Biochemist: The target is an S1 motif domain-containing protein from Planctomycetota.

Target sequence: MIKGIQEQTGTTIEVEEDGTIYISCLGGDGHLRAREIIESITQPPEVGRIYEQAKVVSVKDFGVFVEIVPGVEGLCHISELSEGYVKNVEDVCKMGDLISVKLILIDDQGRLKLSRKAALIETKKKQKPEEK

Starting nanobody: DVQLQESGGGSVQAGGSLTLSCTASGLGYYNYLMGWYRQAPGKERELIATIDSDGVTYYKDSVQGRFIITRDNTGDNTKSTVTLQMNRLKPEDTAVYYCNTFDIYLRRETWGQGTRVTVSS

Here is the predicted structure of the unmutated complex.
């Protein structure tokens, strides 16, 4: 992983015993790209964040399980799939689809509750003056 | 282990009402999505209503406005009771009704034994 990031960004990455990470390069701004990649991997799931390329990994009668980042899955309940009524989950989402979901809650057991409805509403607000 | 105990089925005339009950024990209701399915003769089992640990509900169009799902949180988080109040029953509501729980963490379903509901014309 570290070696791949160094090659992709043209940087040198050093990790100290105390967990401090140094990123350097001889020129350009590859260190900024390397920092962003490292931060995205190391940051925990954040309530309120929209994950725009989340993959549907399981389809059930009551909703879908969605992978928001590698190794992290949550449930988007059928009531959260769309702004309107959803008769069948498969009418809206299929296995393997890439969808936008908002992380709306992390429960006491660490389970992630996702909402496609909330993500759609928020996306419409951002695109209000542009959408033709 | 989760155990489900269903009750409340029977025969009723069209326009009548029945209440189904399902008690899940073994884990608190907080950890489970609960719902009701039904299977009419010659048809596949279909989801008709769900309720999550926060009380958020979903209903199929065919039962919306006639059926009411509620969840009783009695303060013992190892036990949850879900009821389905079925009003203005129609002959097409005749089916075996199944309580279902889904452990979102373990990705495991538990099904009730089924409760027969017959609605006569």
């Amino acid at each position: 992983m570290i070696k791949g990031i160094q090659e992709q960004t043209g940087t040198t990455i050093e990790v100290e015993e105390d967990g401090t990470i140094y990123i350097s390069c001889l020129g350009g701004d590859g260190h900024l790209r390397a920092r962003e990649i490292i931060e995205s991997i190391t940051q925990p799931p954040e309530v309120g964040r929209i994950y725009e390329q989340a993959k549907v990994v399981s389809v059930k009668d009551f909703g879908v399980f969605v992978e928001i980042v590698p190794g992290v899955e949550g449930l988007c309940h059928i009531s959260e799939l769309s702004e309107g009524y959803v008769k069948n989950v498969e009418d809206v989402c299929k296995m393997g689809d890439l969808i936008s979901v908002k992380l709306i809650l992390i429960d006491d057991q660490g389970r992630l509750k996702l909402s496609r409805k909330a993500a759609l509403i928020e996306t419409k607000k951002k695109q209000k003056p542009e959408e033709k | 282990d989760v155990q489900l105990q269903e009750s409340g089925g029977g025969s009723v005339q069209a326009g009548g009402s029945l209440t189904l009950s399902c008690t899940a024990s073994g884990l608190g209701y907080y950890n489970y999505l609960m719902g009701w399915y039904r299977q009419a003769p010659g048809k596949e089992r279909e989801l008709i209503a769900t309720i999550d640990s926060d009380g958020v509900t979903y209903y199929k169009d065919s039962v919306q406005g006639r059926f009411i799902i509620t969840r009783d949180n009695t303060g013992d988080n190892t036990k949850s009771t879900v009821t389905l109040q079925m009003n203005r029953l129609k002959p097409e509501d005749t089916a075996v009704y199944y309580c279902n729980t889904f452990d979102i963490y373990l990705r495991r379903e538990t099904w009730g034994q089924g409760t027969r509901v017959t609605v006569s014309s």

Structural biologist: All structures and binding outcomes here are computed predictions, not measurements.

Biochemist: Numbering sequentially along each chain, what do V56I and Y58V do in the binder's CDR2?

Structural biologist: V56 grazes target S79, while Y58 rests against I78 and Y85 and hydrogen-bonds to the backbone of V86 and K87. The variant ranks far lower, with no reliable placement. Losing tyrosine's ring and hydroxyl is a plausible cause, though V56I could contribute.

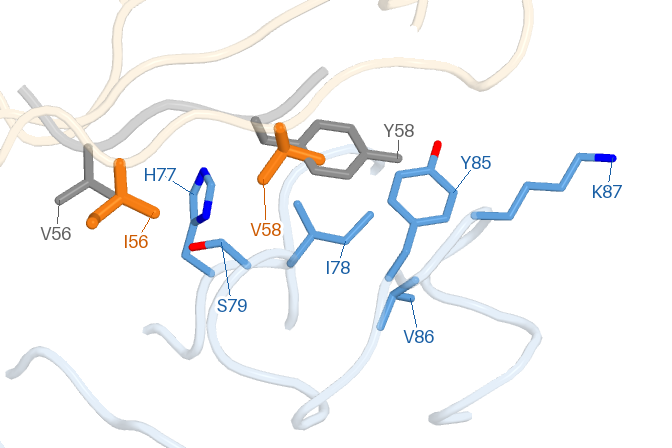
V56I and Y58V near target I78, S79 and Y85, with old side chains gray, new ones orange and target residues blue. These views use one predicted model apiece and draw its polar contacts as dashes; the text counts only contacts that most of the models share.

Biochemist: What about F102I in CDR3?

Structural biologist: F102 lies against target K60, F62 and F65. Isoleucine is predicted to be tolerated, but is not adopted. It touches only F62, so the other contacts seem dispensable here.

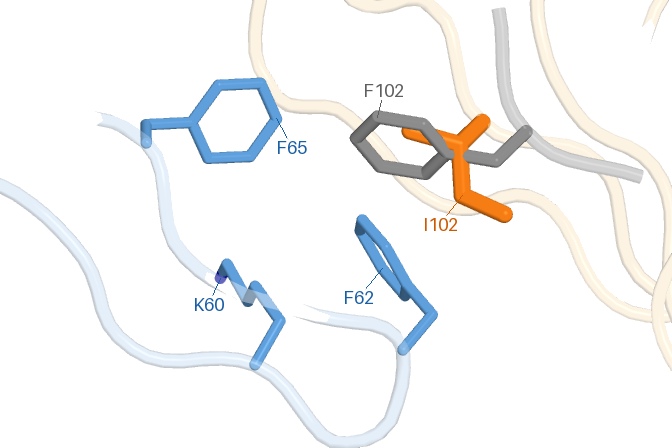
F102I beside target K60, F62 and F65.

Biochemist: And Y58A together with F102W?

Structural biologist: These replace the rings facing target I78 and Y85, and F62 and F65, respectively. The result is expected to be a much weaker binder, and its position is uncertain. Alanine may leave a gap, or tryptophan may crowd its neighbors.

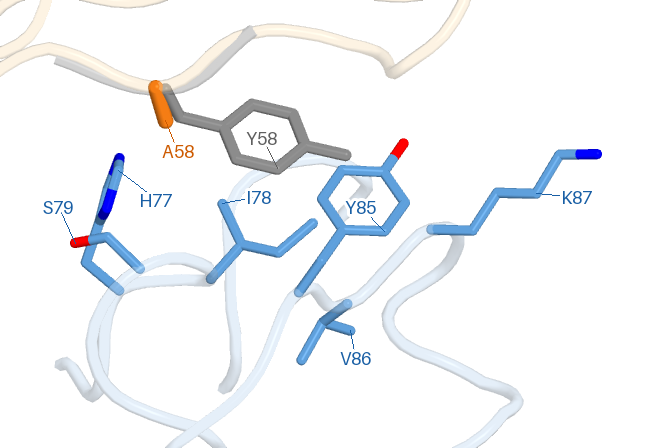
Y58A overlaid on the parent's pose near target I78 and Y85.

Biochemist: How do N31V in CDR1 and I104K in CDR3 fare?

Structural biologist: N31 skims target R111, and I104 contacts F65, L75 and R111. The pair ranks about level, so the parent sequence stays. V31 still skims R111, and K104 keeps only R111. New contacts may compensate: binder Y32 meets target L75, and binder Y105 hydrogen-bonds to the backbone of target Q109.

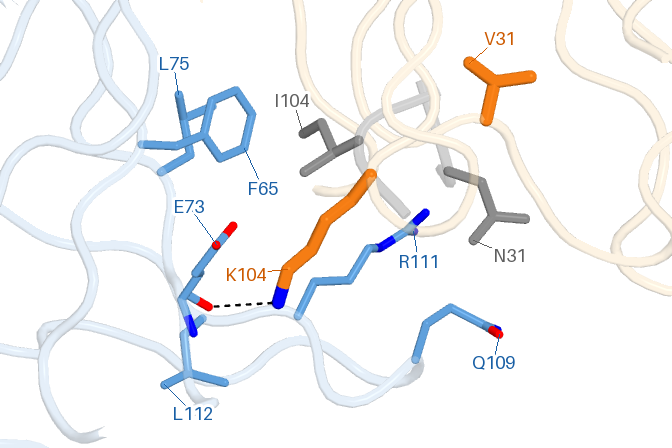
N31V and I104K near target F65, L75 and R111.

Biochemist: What happens with N31T and R107V?

Structural biologist: N31 sits near target R111, while R107 in CDR3 leans on F65 and forms a salt bridge with E73. This step is predicted to weaken binding greatly and yields no trustworthy complex. Valine cannot pair with E73, which may explain it.

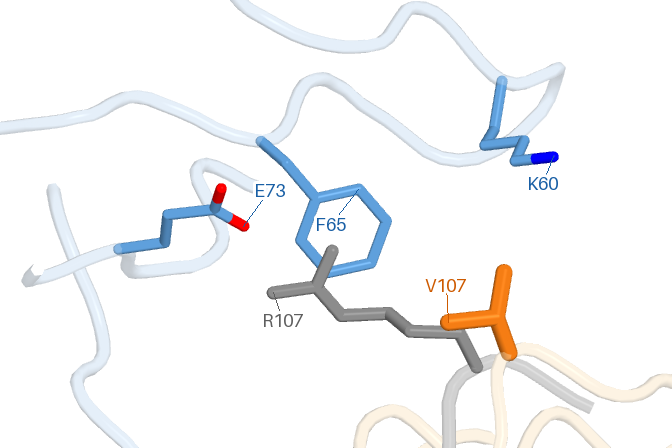
R107V beside target K60, F65 and E73.

Biochemist: Suppose R107V comes with D103Y instead?

Structural biologist: D103, also in CDR3, has no lasting target contact, whereas R107 pairs with target E73. This variant also ranks far lower, without a dependable placement. Suspicion falls on the shared R107V, although it never appears alone.

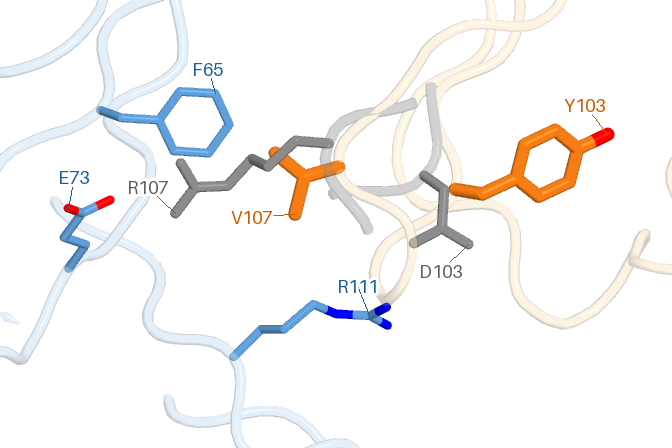
D103Y and R107V overlaid on the parent's pose near target F65, E73 and R111.

Biochemist: What about D54T and V56T in CDR2?

Structural biologist: D54 forms a salt bridge with target K113, and V56 brushes S79. The pair is predicted to be advantageous and becomes the parent sequence. Both threonines hydrogen-bond to K113, and T54 also touches target L105. Threonine offers a hydroxyl and a methyl, which probably suits a lysine beside a leucine, but neither mutation can be credited alone.

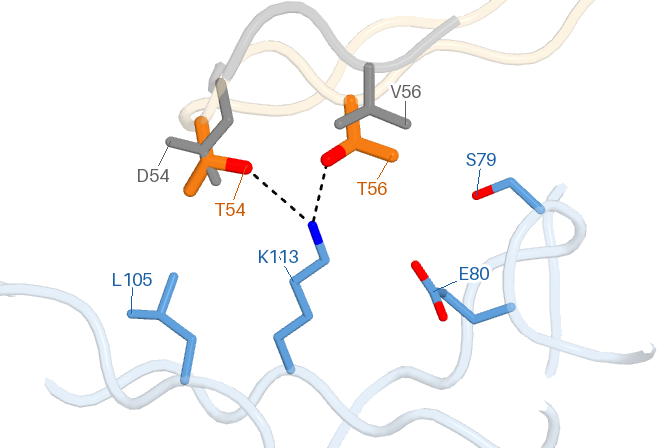
D54T and V56T near target S79, L105 and K113.

Biochemist: On that parent, what do Y30W and Y32K do in CDR1?

Structural biologist: The Y30 backbone hydrogen-bonds to target R111, and Y32 nestles against L75 and R111. Together the mutations are predicted to be severely damaging. W30 only grazes target Q109, while K32 forms a salt bridge with D108. That charge pair apparently cannot replace the lost contacts.

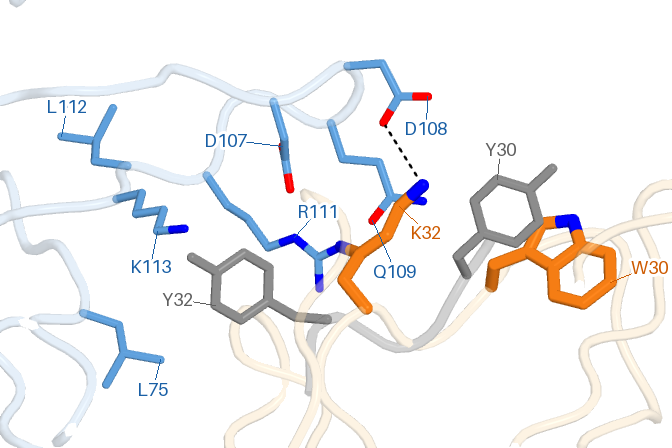
Y30W and Y32K near target L75, D108, Q109 and R111.

Biochemist: And Y59S with Y105R?

Structural biologist: Y59 in CDR2 hardly reaches target Y85. Y105 in CDR3 lies along target R111 and hydrogen-bonds to the Q109 backbone. Predicted binding is essentially unchanged, and the parent stays. S59 remains marginal and R105 finds no stable partner. Small shifts may compensate, including a hydrogen bond from binder Y37 to target D61.

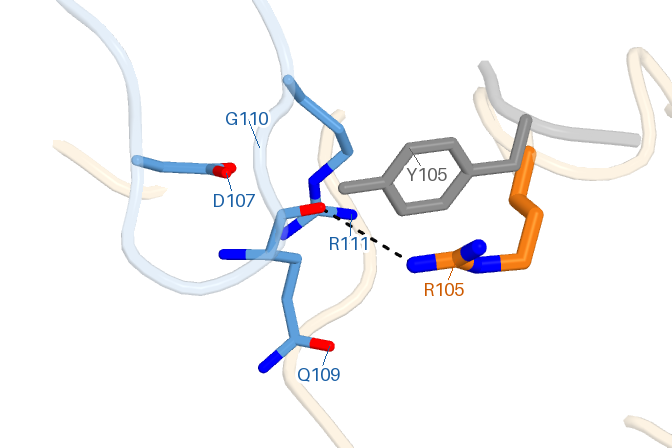
Y105R beside target Q109 and R111.

Biochemist: What does Y58D do by itself?

Structural biologist: In this parent, Y58 contacts target I78, Y85 and the V86 backbone. Aspartate is predicted to weaken binding sharply, leaving no convincing arrangement. A short, charged side chain probably suits this largely nonpolar patch poorly.

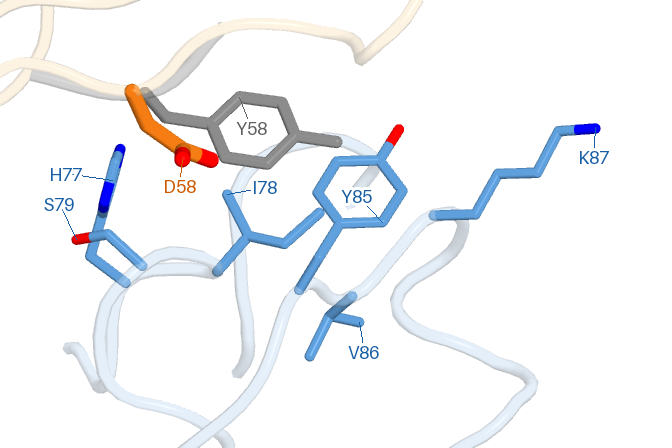
Y58D overlaid on the parent's pose near target I78, Y85 and V86.

Biochemist: And Y58L?

Structural biologist: It replaces the same tyrosine against target I78 and Y85. It too ranks far lower and cannot be placed reliably. Hydrophobicity alone seems insufficient, so tyrosine's reach, flat ring or hydroxyl probably matters.

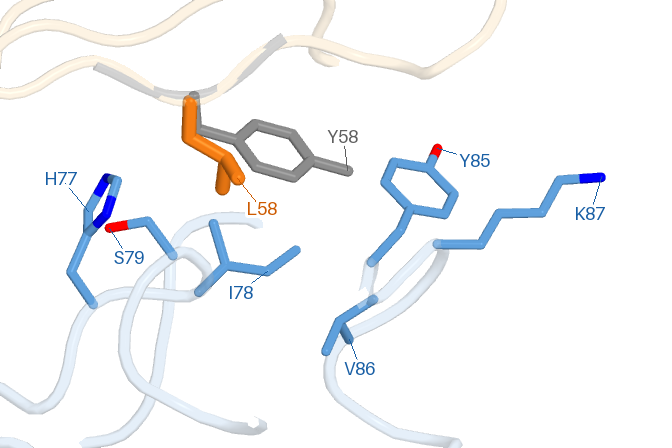
Y58L overlaid on the parent's pose near target I78, Y85 and V86.

Biochemist: How does Y105E compare with the parent?

Structural biologist: Y105 touches target Q109 and R111. Glutamate is predicted to be tolerated, though it is not carried forward. Like arginine, it makes no persistent contact, suggesting that this position contributes little.

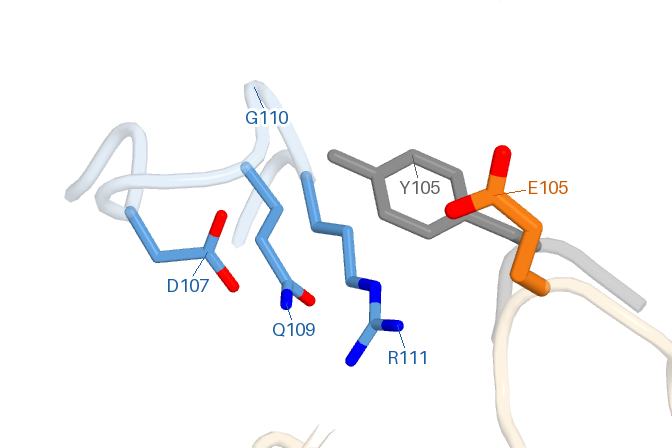
Y105E beside target Q109 and R111.

Biochemist: What about F102L?

Structural biologist: F102 now sits against target F62 and F65. The leucine variant is expected to be a weaker binder. It retains only F62, but so does the tolerated isoleucine in the earlier parent, so the contacts do not explain the difference.

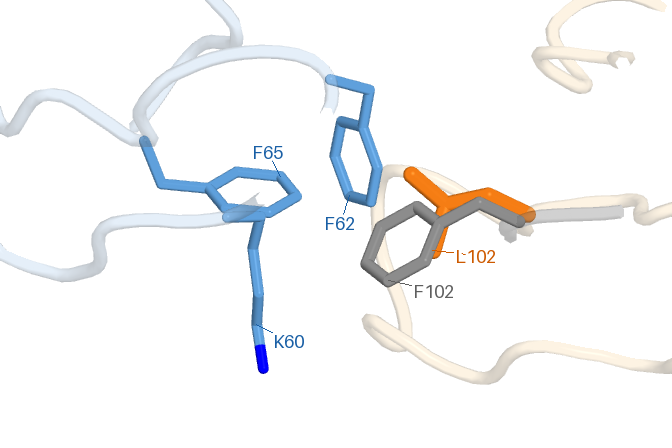
F102L beside target K60, F62 and F65.

Biochemist: What does L33V do in CDR1?

Structural biologist: L33 presses against target F62 and H77. Valine is predicted to strengthen binding greatly and joins the parent sequence. V33 contacts F62 and L75. Binder Y30 gains packing with target D108 and Q109, and binder Y32 with F65, which binder R107 no longer touches. The shorter side chain may let CDR1 settle closer.

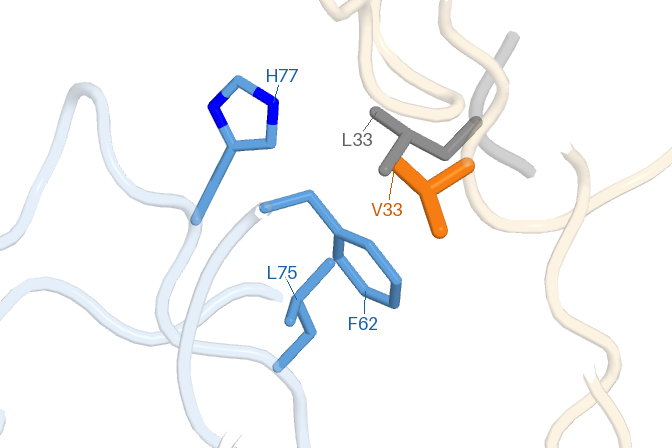
L33V among target F62, L75 and H77.

Biochemist: And Y59W?

Structural biologist: Y59 only brushes target Y85. Tryptophan ranks lower. It makes the same glancing contact, but binder Y32 and Y105 lose their hydrogen bonds to the backbone of target L75 and Q109, and binder I104 leaves target E73. Since serine is tolerated in an earlier pair, added bulk may disturb the fit indirectly.

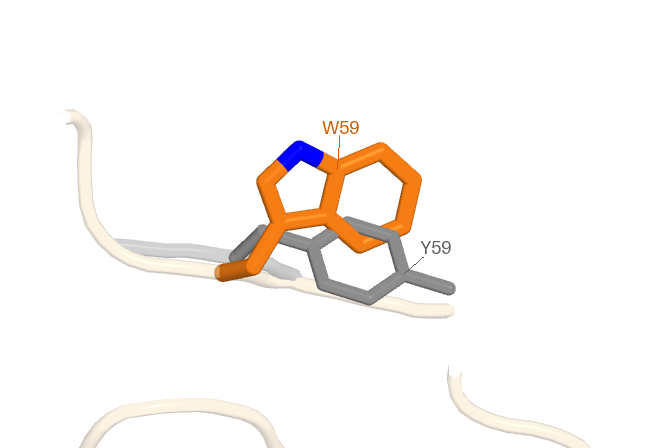
Y59W in the binder, with no target residue close enough to draw.

Biochemist: What happens with T50D and Y58K in CDR2?

Structural biologist: T50 touches target F62 and hydrogen-bonds to H77, while Y58 engages I78, Y85, V86 and K87. The combination is predicted to be highly damaging, with no credible docking. The result fits the other Y58 replacements, though burying a charge at position 50 could also hurt.

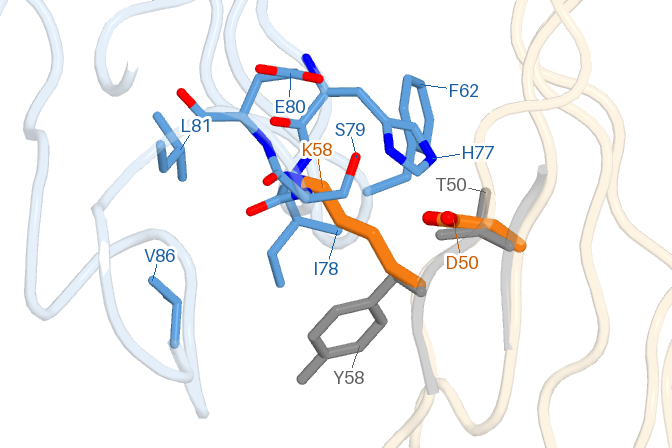
T50D and Y58K overlaid on the parent's pose near target F62, H77 and I78.

Biochemist: Which design ranks highest overall?

Structural biologist: The one carrying L33V, D54T and V56T. It is expected to be a much stronger binder than the start, and its interface is confidently modelled.

Final sequence: DVQLQESGGGSVQAGGSLTLSCTASGLGYYNYVMGWYRQAPGKERELIATIDSTGTTYYKDSVQGRFIITRDNTGDNTKSTVTLQMNRLKPEDTAVYYCNTFDIYLRRETWGQGTRVTVSS

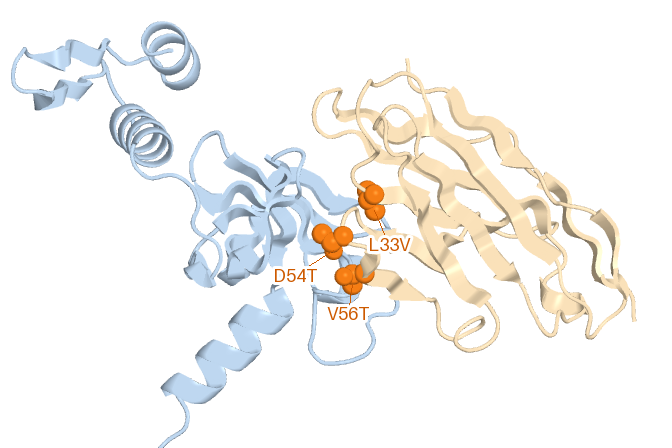
The final complex, with the target pale blue, the binder pale orange and the mutated side chains as orange spheres.

Biochemist: So what does this target want from a binder?

Structural biologist: The predictions favor tyrosine at binder position 58, against target I78, Y85 and the nearby backbone. Over target F62, F65 and L75, they favor a compact valine at 33 alongside the binder's aromatic Y32 and F102. Threonines at 54 and 56 suit target K113 and L105. Paired mutations also suggest keeping binder Y30 near target R111 and binder R107 opposite target E73.

Binder position 105 accepts either charge. The predictions argue against replacing Y58, changing Y30 and Y32 together, or putting leucine at 102 or tryptophan at 59. A new salt bridge appears to be a poor trade when it costs close packing.